The target is a 110-residue sequence, possibly a single domain, from the dual specificity protein phosphatase CDC14B-like isoform X1 of Euarchontoglires. Its site is a largely hydrophobic helix face, bordered by strands and loops.

Target sequence: MSREGSGTPLLAEVIQDRLCFAILYSRPKSAPHEHYFSIDNELEYENFYADFGPLNLAMVYRYCCKINKKLKSITMLRKKIIHFTGSDQRKQANAAFLVGCYMVSTELVS

The starting design, an 80-residue minibinder: DDGAKKYIKKMIKKMLKKLVKKAKRSGKKRAKRLIRVFKLLFRIIFYDDDELRRHFDRLLDDLEDEIDADFDDDDDDDDD

Predicted complex (target, then binder):
Amino acid sequence: MSREGSGTPLLAEVIQDRLCFAILYSRPKSAPHEHYFSIDNELEYENFYADFGPLNLAMVYRYCCKINKKLKSITMLRKKIIHFTGSDQRKQANAAFLVGCYMVSTELVS
Amino acid sequence: DDGAKKYIKKMIKKMLKKLVKKAKRSGKKRAKRLIRVFKLLFRIIFYDDDELRRHFDRLLDDLEDEIDADFDDDDDDDDD
Repeated sequence: MSREGSGTPLLAEVIQDRLCFAILYSRPKSAPHEHYFSIDNELEYENFYADFGPLNLAMVYRYCCKINKKLKSITMLRKKIIHFTGSDQRKQANAAFLVGCYMVSTELVS
Repeated sequence: DDGAKKYIKKMIKKMLKKLVKKAKRSGKKRAKRLIRVFKLLFRIIFYDDDELRRHFDRLLDDLEDEIDADFDDDDDDDDD
């Protein structure tokens, strides 16, 4: 269920009904069937300038583990998991990159 | 601002090419799924910037064409 007409939610469903990526310019509102999280604090390292160095690899691994934990969590089984980020375009690009890495890694495992 | 966009274009292209190369090792299906995911993500990231949005749409289409060319061996001749 998206909020259309307000002009606010920039949201992409990455895994239907399970995982979304969103850009929010304000704090997300609580919703009973939605779990919001952000990694913007982790992106404050200047990893944007590092290619696929060791730090970027560690972030990829941690991100994938975090997503898997949330998707398997008993308290979140009925919730849509929403990874959100703010207005910083550098953090947006890095967050999108991590989402892409997650999608590739899950395909590789199966 | 033109300098910043040029930098973003180069850097994201470099990252995408590396990630697509990795996905190709897992097969055509996974590589094309990665393209679709990035089309969705870039639509919202570059929502306000037609130039960057069109630029990355074109780049993703080109990468998809490369994937198709790499795997759509019309006549990969496996004689028995």

Every structure and binding outcome here comes from prediction, not from measurement.

The binder's first helix lays Ile12, Met15, Leu19 and Ala23 along the target helix, from Ala93 to Val104. Its second helix meets the same face with Leu34, Val37 and Phe38, then reaches the target's strand residues Phe21 and Ile23 with Leu41, Ile44 and Ile45. This is the initial working design, and only a variant that improves on it takes its place.

Introducing I8L and K14R leaves predicted affinity about unchanged. Both lie in the binder's first helix, where residue 8 only grazes target Gln89 in either form and residue 14 finds no lasting partner.

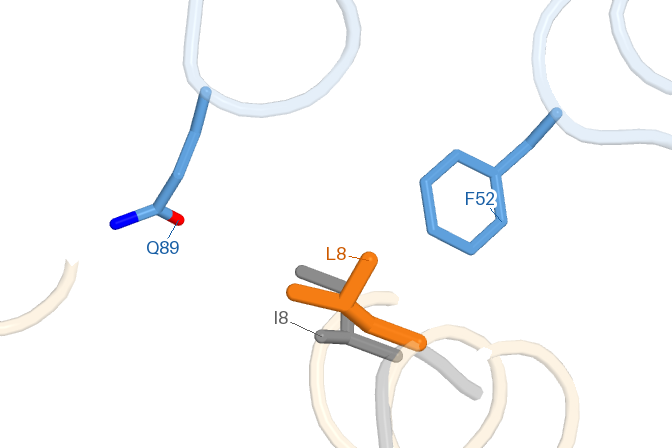
I8L near target Phe52 and Gln89, with the old side chain gray, the new one orange and target residues blue. Only one of the repeated predictions is pictured each time, with dashes for its possible hydrogen bonds; only those that persist from model to model count as bonds in the text.

If I8L alone were made, binding would probably be unaffected. Leu8 now rests against target Phe52, as does binder Met11, but contacts with target Phe97 and Met103 lapse elsewhere, perhaps cancelling the gain.

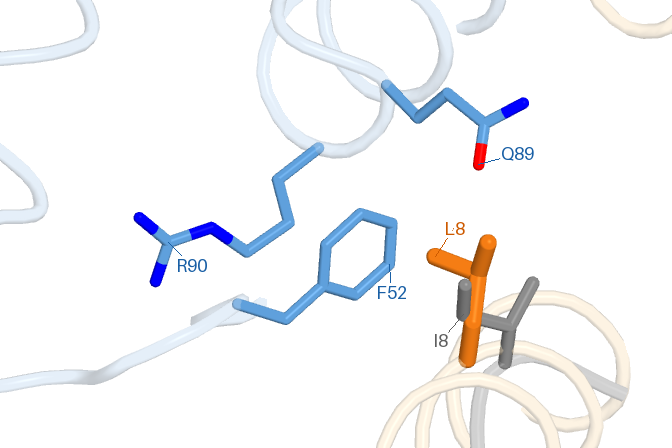
I8L beside target Phe52, Gln89 and Arg90.

With K14R alone, the binder is predicted to perform like the working design. The positive charge is preserved, and neither side chain engages the target steadily.

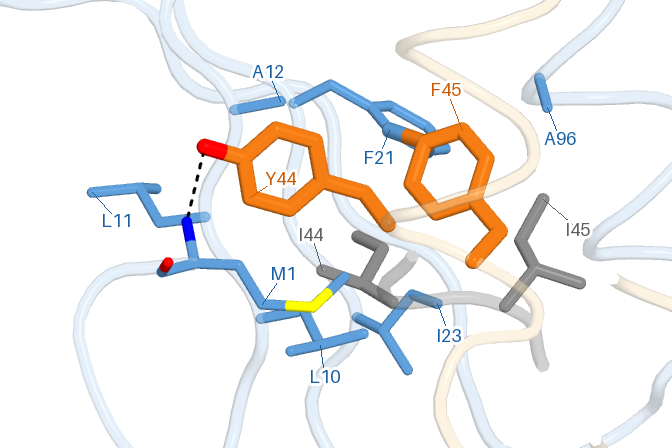
K14R with target Asp51.

Together, I44Y and I45F make the binder bind worse in the model. These second-helix isoleucines both cover target Phe21 and Ile23, with Ile44 extending to target Leu10 and Leu11, and Ile45 to Gln92. Two aromatic rings may be too bulky here, but the variant cannot be placed reliably.

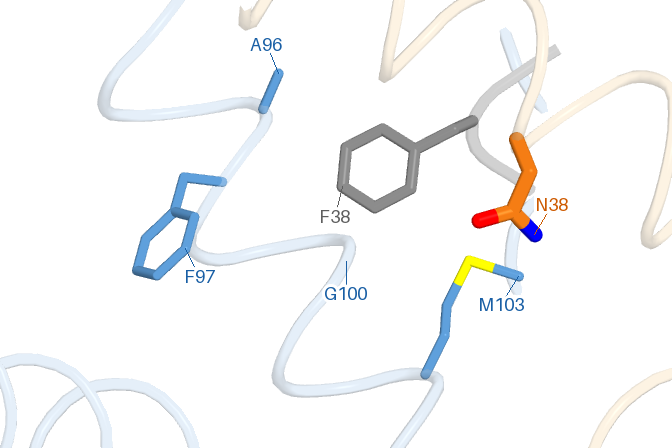
I44Y and I45F among target Leu10, Leu11, Phe21 and Ile23.

Introducing K14H and F38N leaves computed affinity much the same. This is surprising, since the second helix trades a ring lying on target Phe97 and Gly100 for a small polar amide. The variant's pose is uncertain, so contacts cannot explain the tolerance.

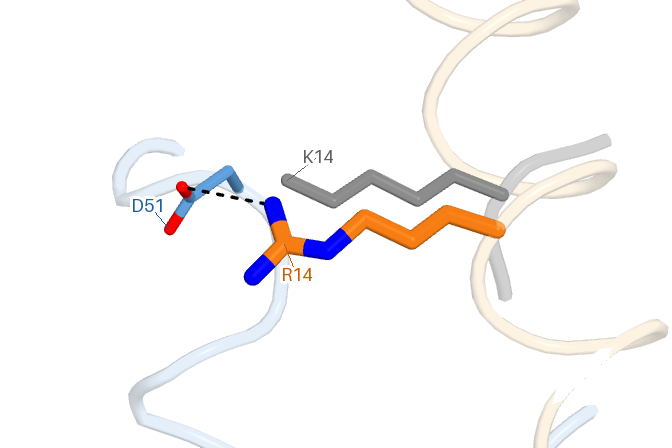
F38N beside target Ala96, Phe97, Gly100 and Met103.

If I12L and I45E were made, binding would be expected to suffer. Binder Ile12 had touched target Ala93, and no dependable pose shows what replaces that contact. Burying a carboxylate against target Phe21 and Ile23 is a plausible cost, though the two changes are not separated.

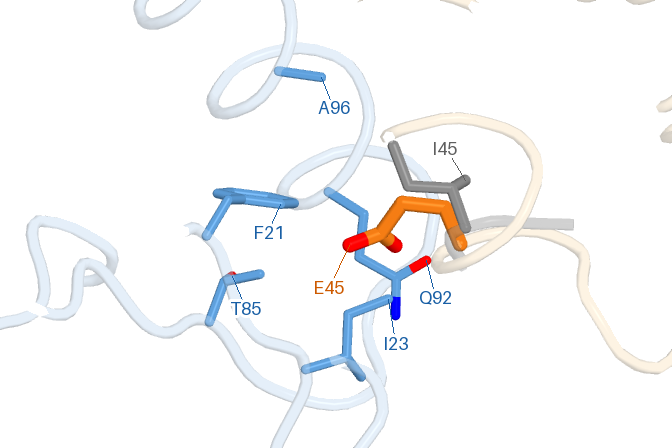
I45E, overlaid on the earlier pose, with target Phe21, Ile23 and Gln92.

With I45W, the binder underperforms the working design in prediction. No trustworthy pose emerges, but this single change suggests that an indole is too large for the niche between target Phe21, Ile23 and Gln92.

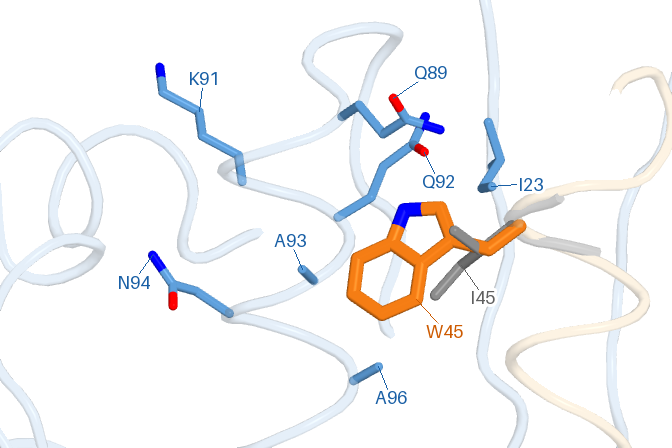
I45W, overlaid on the earlier pose, with target Ile23, Gln92 and Ala96.

K14E makes no appreciable difference to modelled binding. Glutamate, like lysine, forms no persistent target contact, which probably explains why even charge reversal is tolerated.

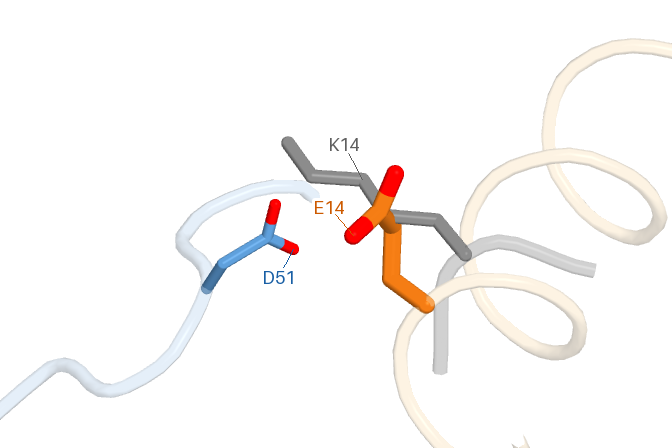
K14E with target Asp51.

Introducing A23Q, L41F and Y47R decreases predicted affinity. In the working design, Ala23 meets target Val104, Leu41 sits among target Phe21, Ala96 and Val99, and the loop residue Tyr47 covers target Leu10. Added bulk or polarity could disturb any of these, and the pose is too uncertain to say which.

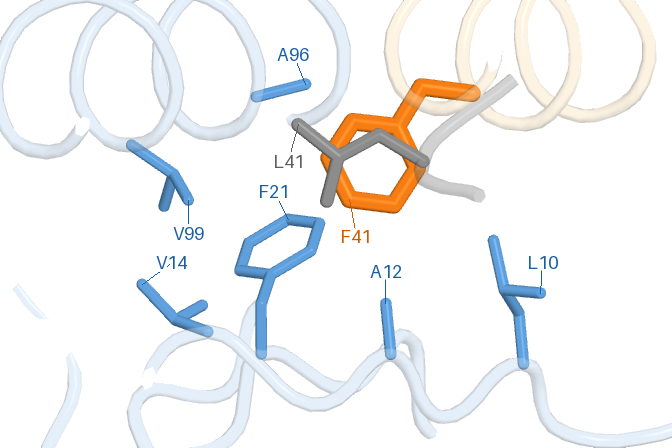
L41F among target Phe21, Ala96 and Val99.

If M11Y and L41I were made, binding would be expected to improve greatly. In the first helix, Met11 had no stable partner, whereas Tyr11 lies against target Phe52 and Pro54 and hydrogen-bonds to Asn94. Ile41 keeps leucine's contacts with target Phe21 and Val99. Tyrosine's pairing of a flat ring with a hydroxyl is an attractive explanation, although either change may contribute. Both enter the working design.

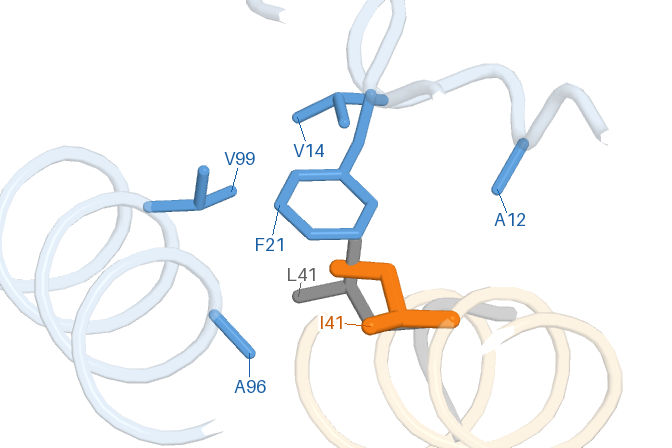
L41I among target Val14, Phe21, Ala96 and Val99.

With Y7W and Y11M, the binder falls far below the new working design in prediction. Both first-helix tyrosines had touched target Phe52, but Trp7 and Met11 turn to target Phe48 and Tyr49, and the bond to Asn94 disappears. Since Ile41 remains, the result supports a role for Tyr11, though Y7W may share the blame.

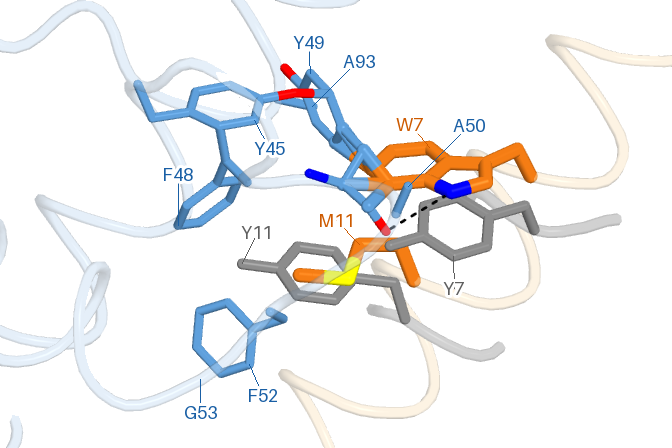
Y7W and Y11M near target Phe48, Tyr49 and Phe52.

L34I, L40F and I45N, all in the second helix, make modelled binding far worse. Leu34 had covered target Gly100, Met103 and Val104, while Leu40 only skimmed Ala12 and Glu13. A polar asparagine facing the target's hydrophobic strands is one likely liability, but there is no reliable pose to check.

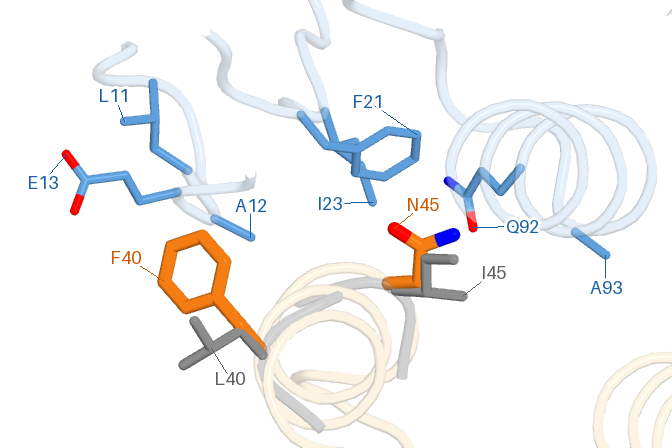
I45N and L40F, overlaid on the earlier pose, with target Ala12, Glu13, Phe21 and Ile23.

Introducing R33L and I45V sharply decreases predicted affinity. In the second helix, residue 33 still touches target Met103, although its neighbor Leu34 no longer does. Valine retains only target Ile23 among isoleucine's partners, suggesting that it underfills the niche.

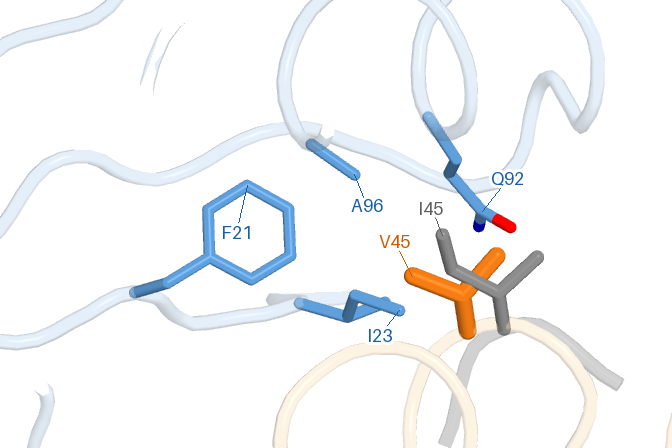
I45V among target Phe21, Ile23, Gln92 and Ala96.

If Y47K were made, predicted binding would improve. Tyrosine in this binder loop rests on target Leu10, while lysine hardly reaches it, so the contacts do not account for the gain. Lys47 is carried forward.

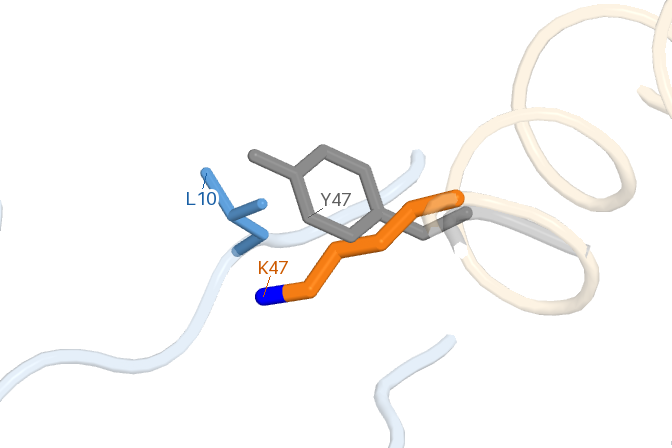
Y47K beside target Leu10.

With S26V, R33L and I45L, the binder is computed to underperform the working design. Residue 26, in the first helix, stays at the margin of the interface. Leu33 cannot supply arginine's hydrogen bond to the backbone of target Val14, and Leu45 keeps target Phe21 and Ile23 but loses Gln92. Either loss might outweigh the contacts gained elsewhere.

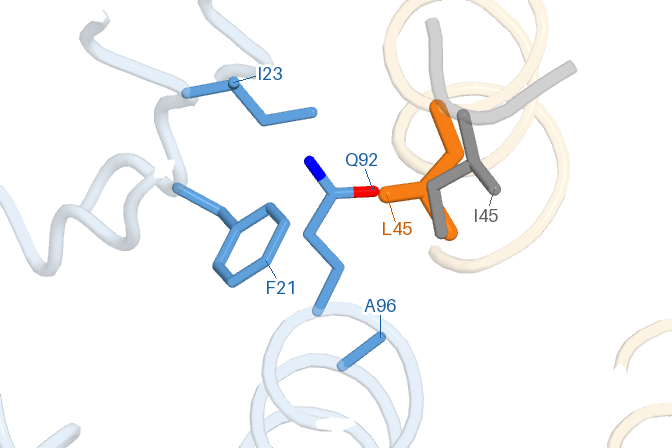
I45L among target Phe21, Ile23, Gln92 and Ala96.

I45V by itself makes the binder bind far worse in the model. This time valine keeps target Phe21 and Gln92 but loses Ile23. The binder's first helix also gives up contacts with target Arg90 and Ala93, and its hydrogen bond to Asn94. Removing one methylene thus appears to alter the seating of both helices.

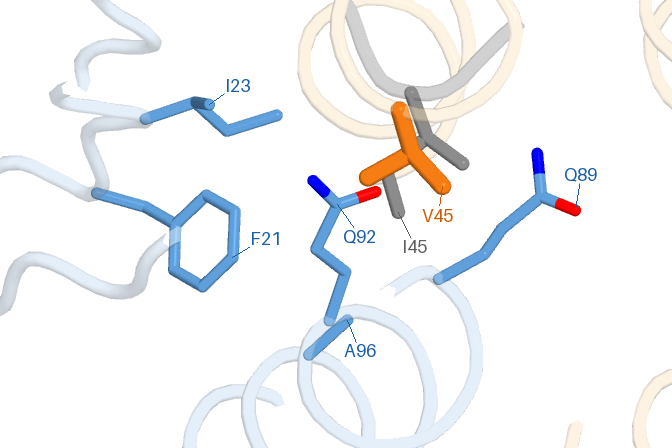
I45V with target Phe21, Ile23, Gln89 and Gln92.

Introducing Y11W decreases computed affinity. The indole reaches target Phe97 and hydrogen-bonds to the backbone of Tyr49, but it abandons Gly53, Pro54 and the hydrogen bond to Asn94. Tyrosine's shape and hydroxyl seem to suit this corner better than a larger aromatic surface.

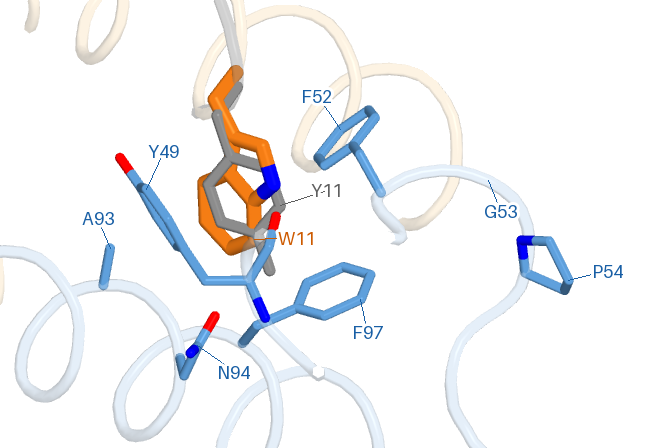
Y11W among target Tyr49, Phe52, Pro54, Asn94 and Phe97.

If K22A and L52M were made, binding would be expected to strengthen. Ala22, in the first helix, preserves lysine's contact with target Val104, and binder Ile8 gains one with target Gln89. Residue 52, in the binder's third helix, has no regular target contact in either form. A small nonpolar group may suit Val104 better, but the credit cannot be divided. Both changes are kept.

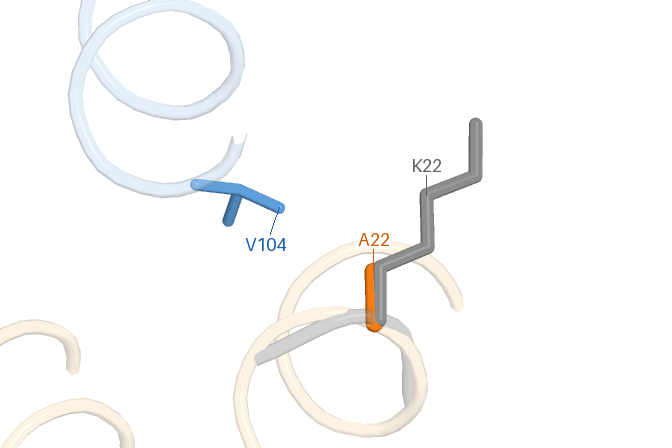
K22A beside target Val104.

With I8L, M15Q and S26K, all in the first helix, the binder outperforms the working design in prediction. Leu8 keeps target Gln89 but releases Phe52 and Arg90. Gln15 holds target Phe97 and adds Pro54, while Lys26 reaches target Val104, which serine did not. Binder Tyr11 and Arg30 also gain hydrogen bonds to the target backbone at Gly53 and Val104, respectively. Because I8L was neutral earlier, the two long polar side chains are the likelier contributors, though neither is tested alone. All three changes are retained.

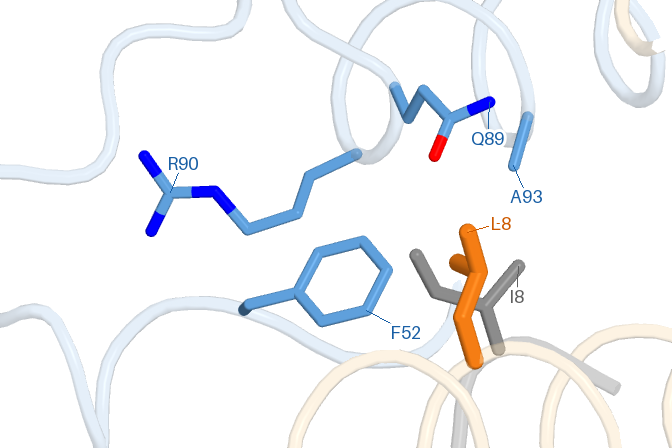
I8L near target Phe52, Gln89, Arg90 and Ala93.

The best design therefore carries I8L, M11Y, M15Q, K22A, S26K, L41I, Y47K and L52M. It is predicted to bind far better than the start, with a confidently modelled interface.

Final sequence: DDGAKKYLKKYIKKQLKKLVKAAKRKGKKRAKRLIRVFKLIFRIIFKDDDEMRRHFDRLLDDLEDEIDADFDDDDDDDDD

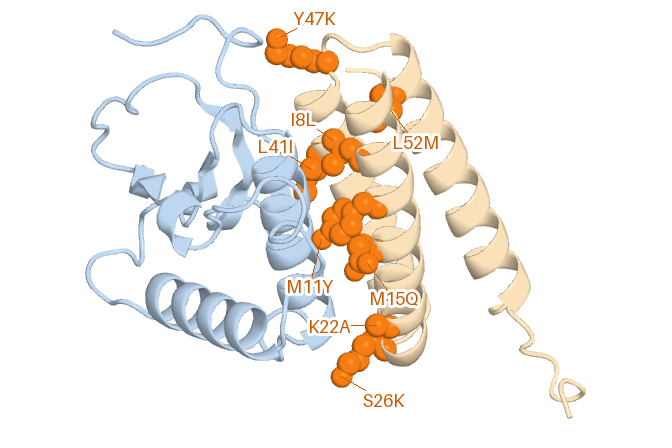
The final complex, with the target pale blue, the binder pale orange and side chains that differ from the start as orange spheres.

The predictions favor a binder whose two helices present a continuous nonpolar face. Binder Ile12, Leu16, Leu19, Leu34, Val37 and Phe38 cover the target helix around Phe97, Gly100 and Met103, although a variant lacking Phe38 fares about as well. Binder Ile41, Ile44 and Ile45 cover the target strands. The clearest preferences are for isoleucine at binder position 45, beside target Ile23 and Gln92, and tyrosine at position 11, where it can lie against target Phe52 and Pro54 and hydrogen-bond to Asn94.

Around this core, the favored binder has a small Ala22, long polar side chains at positions 15, 26 and 47, and arginines at 30 and 33 that bond to the target backbone. Position 14 accepts either charge. The changes to avoid are tryptophan or a return to methionine at position 11 and, above all, replacement of Ile45: every variant that makes it smaller, larger, polar or differently branched, alone or with other changes, is predicted to bind worse.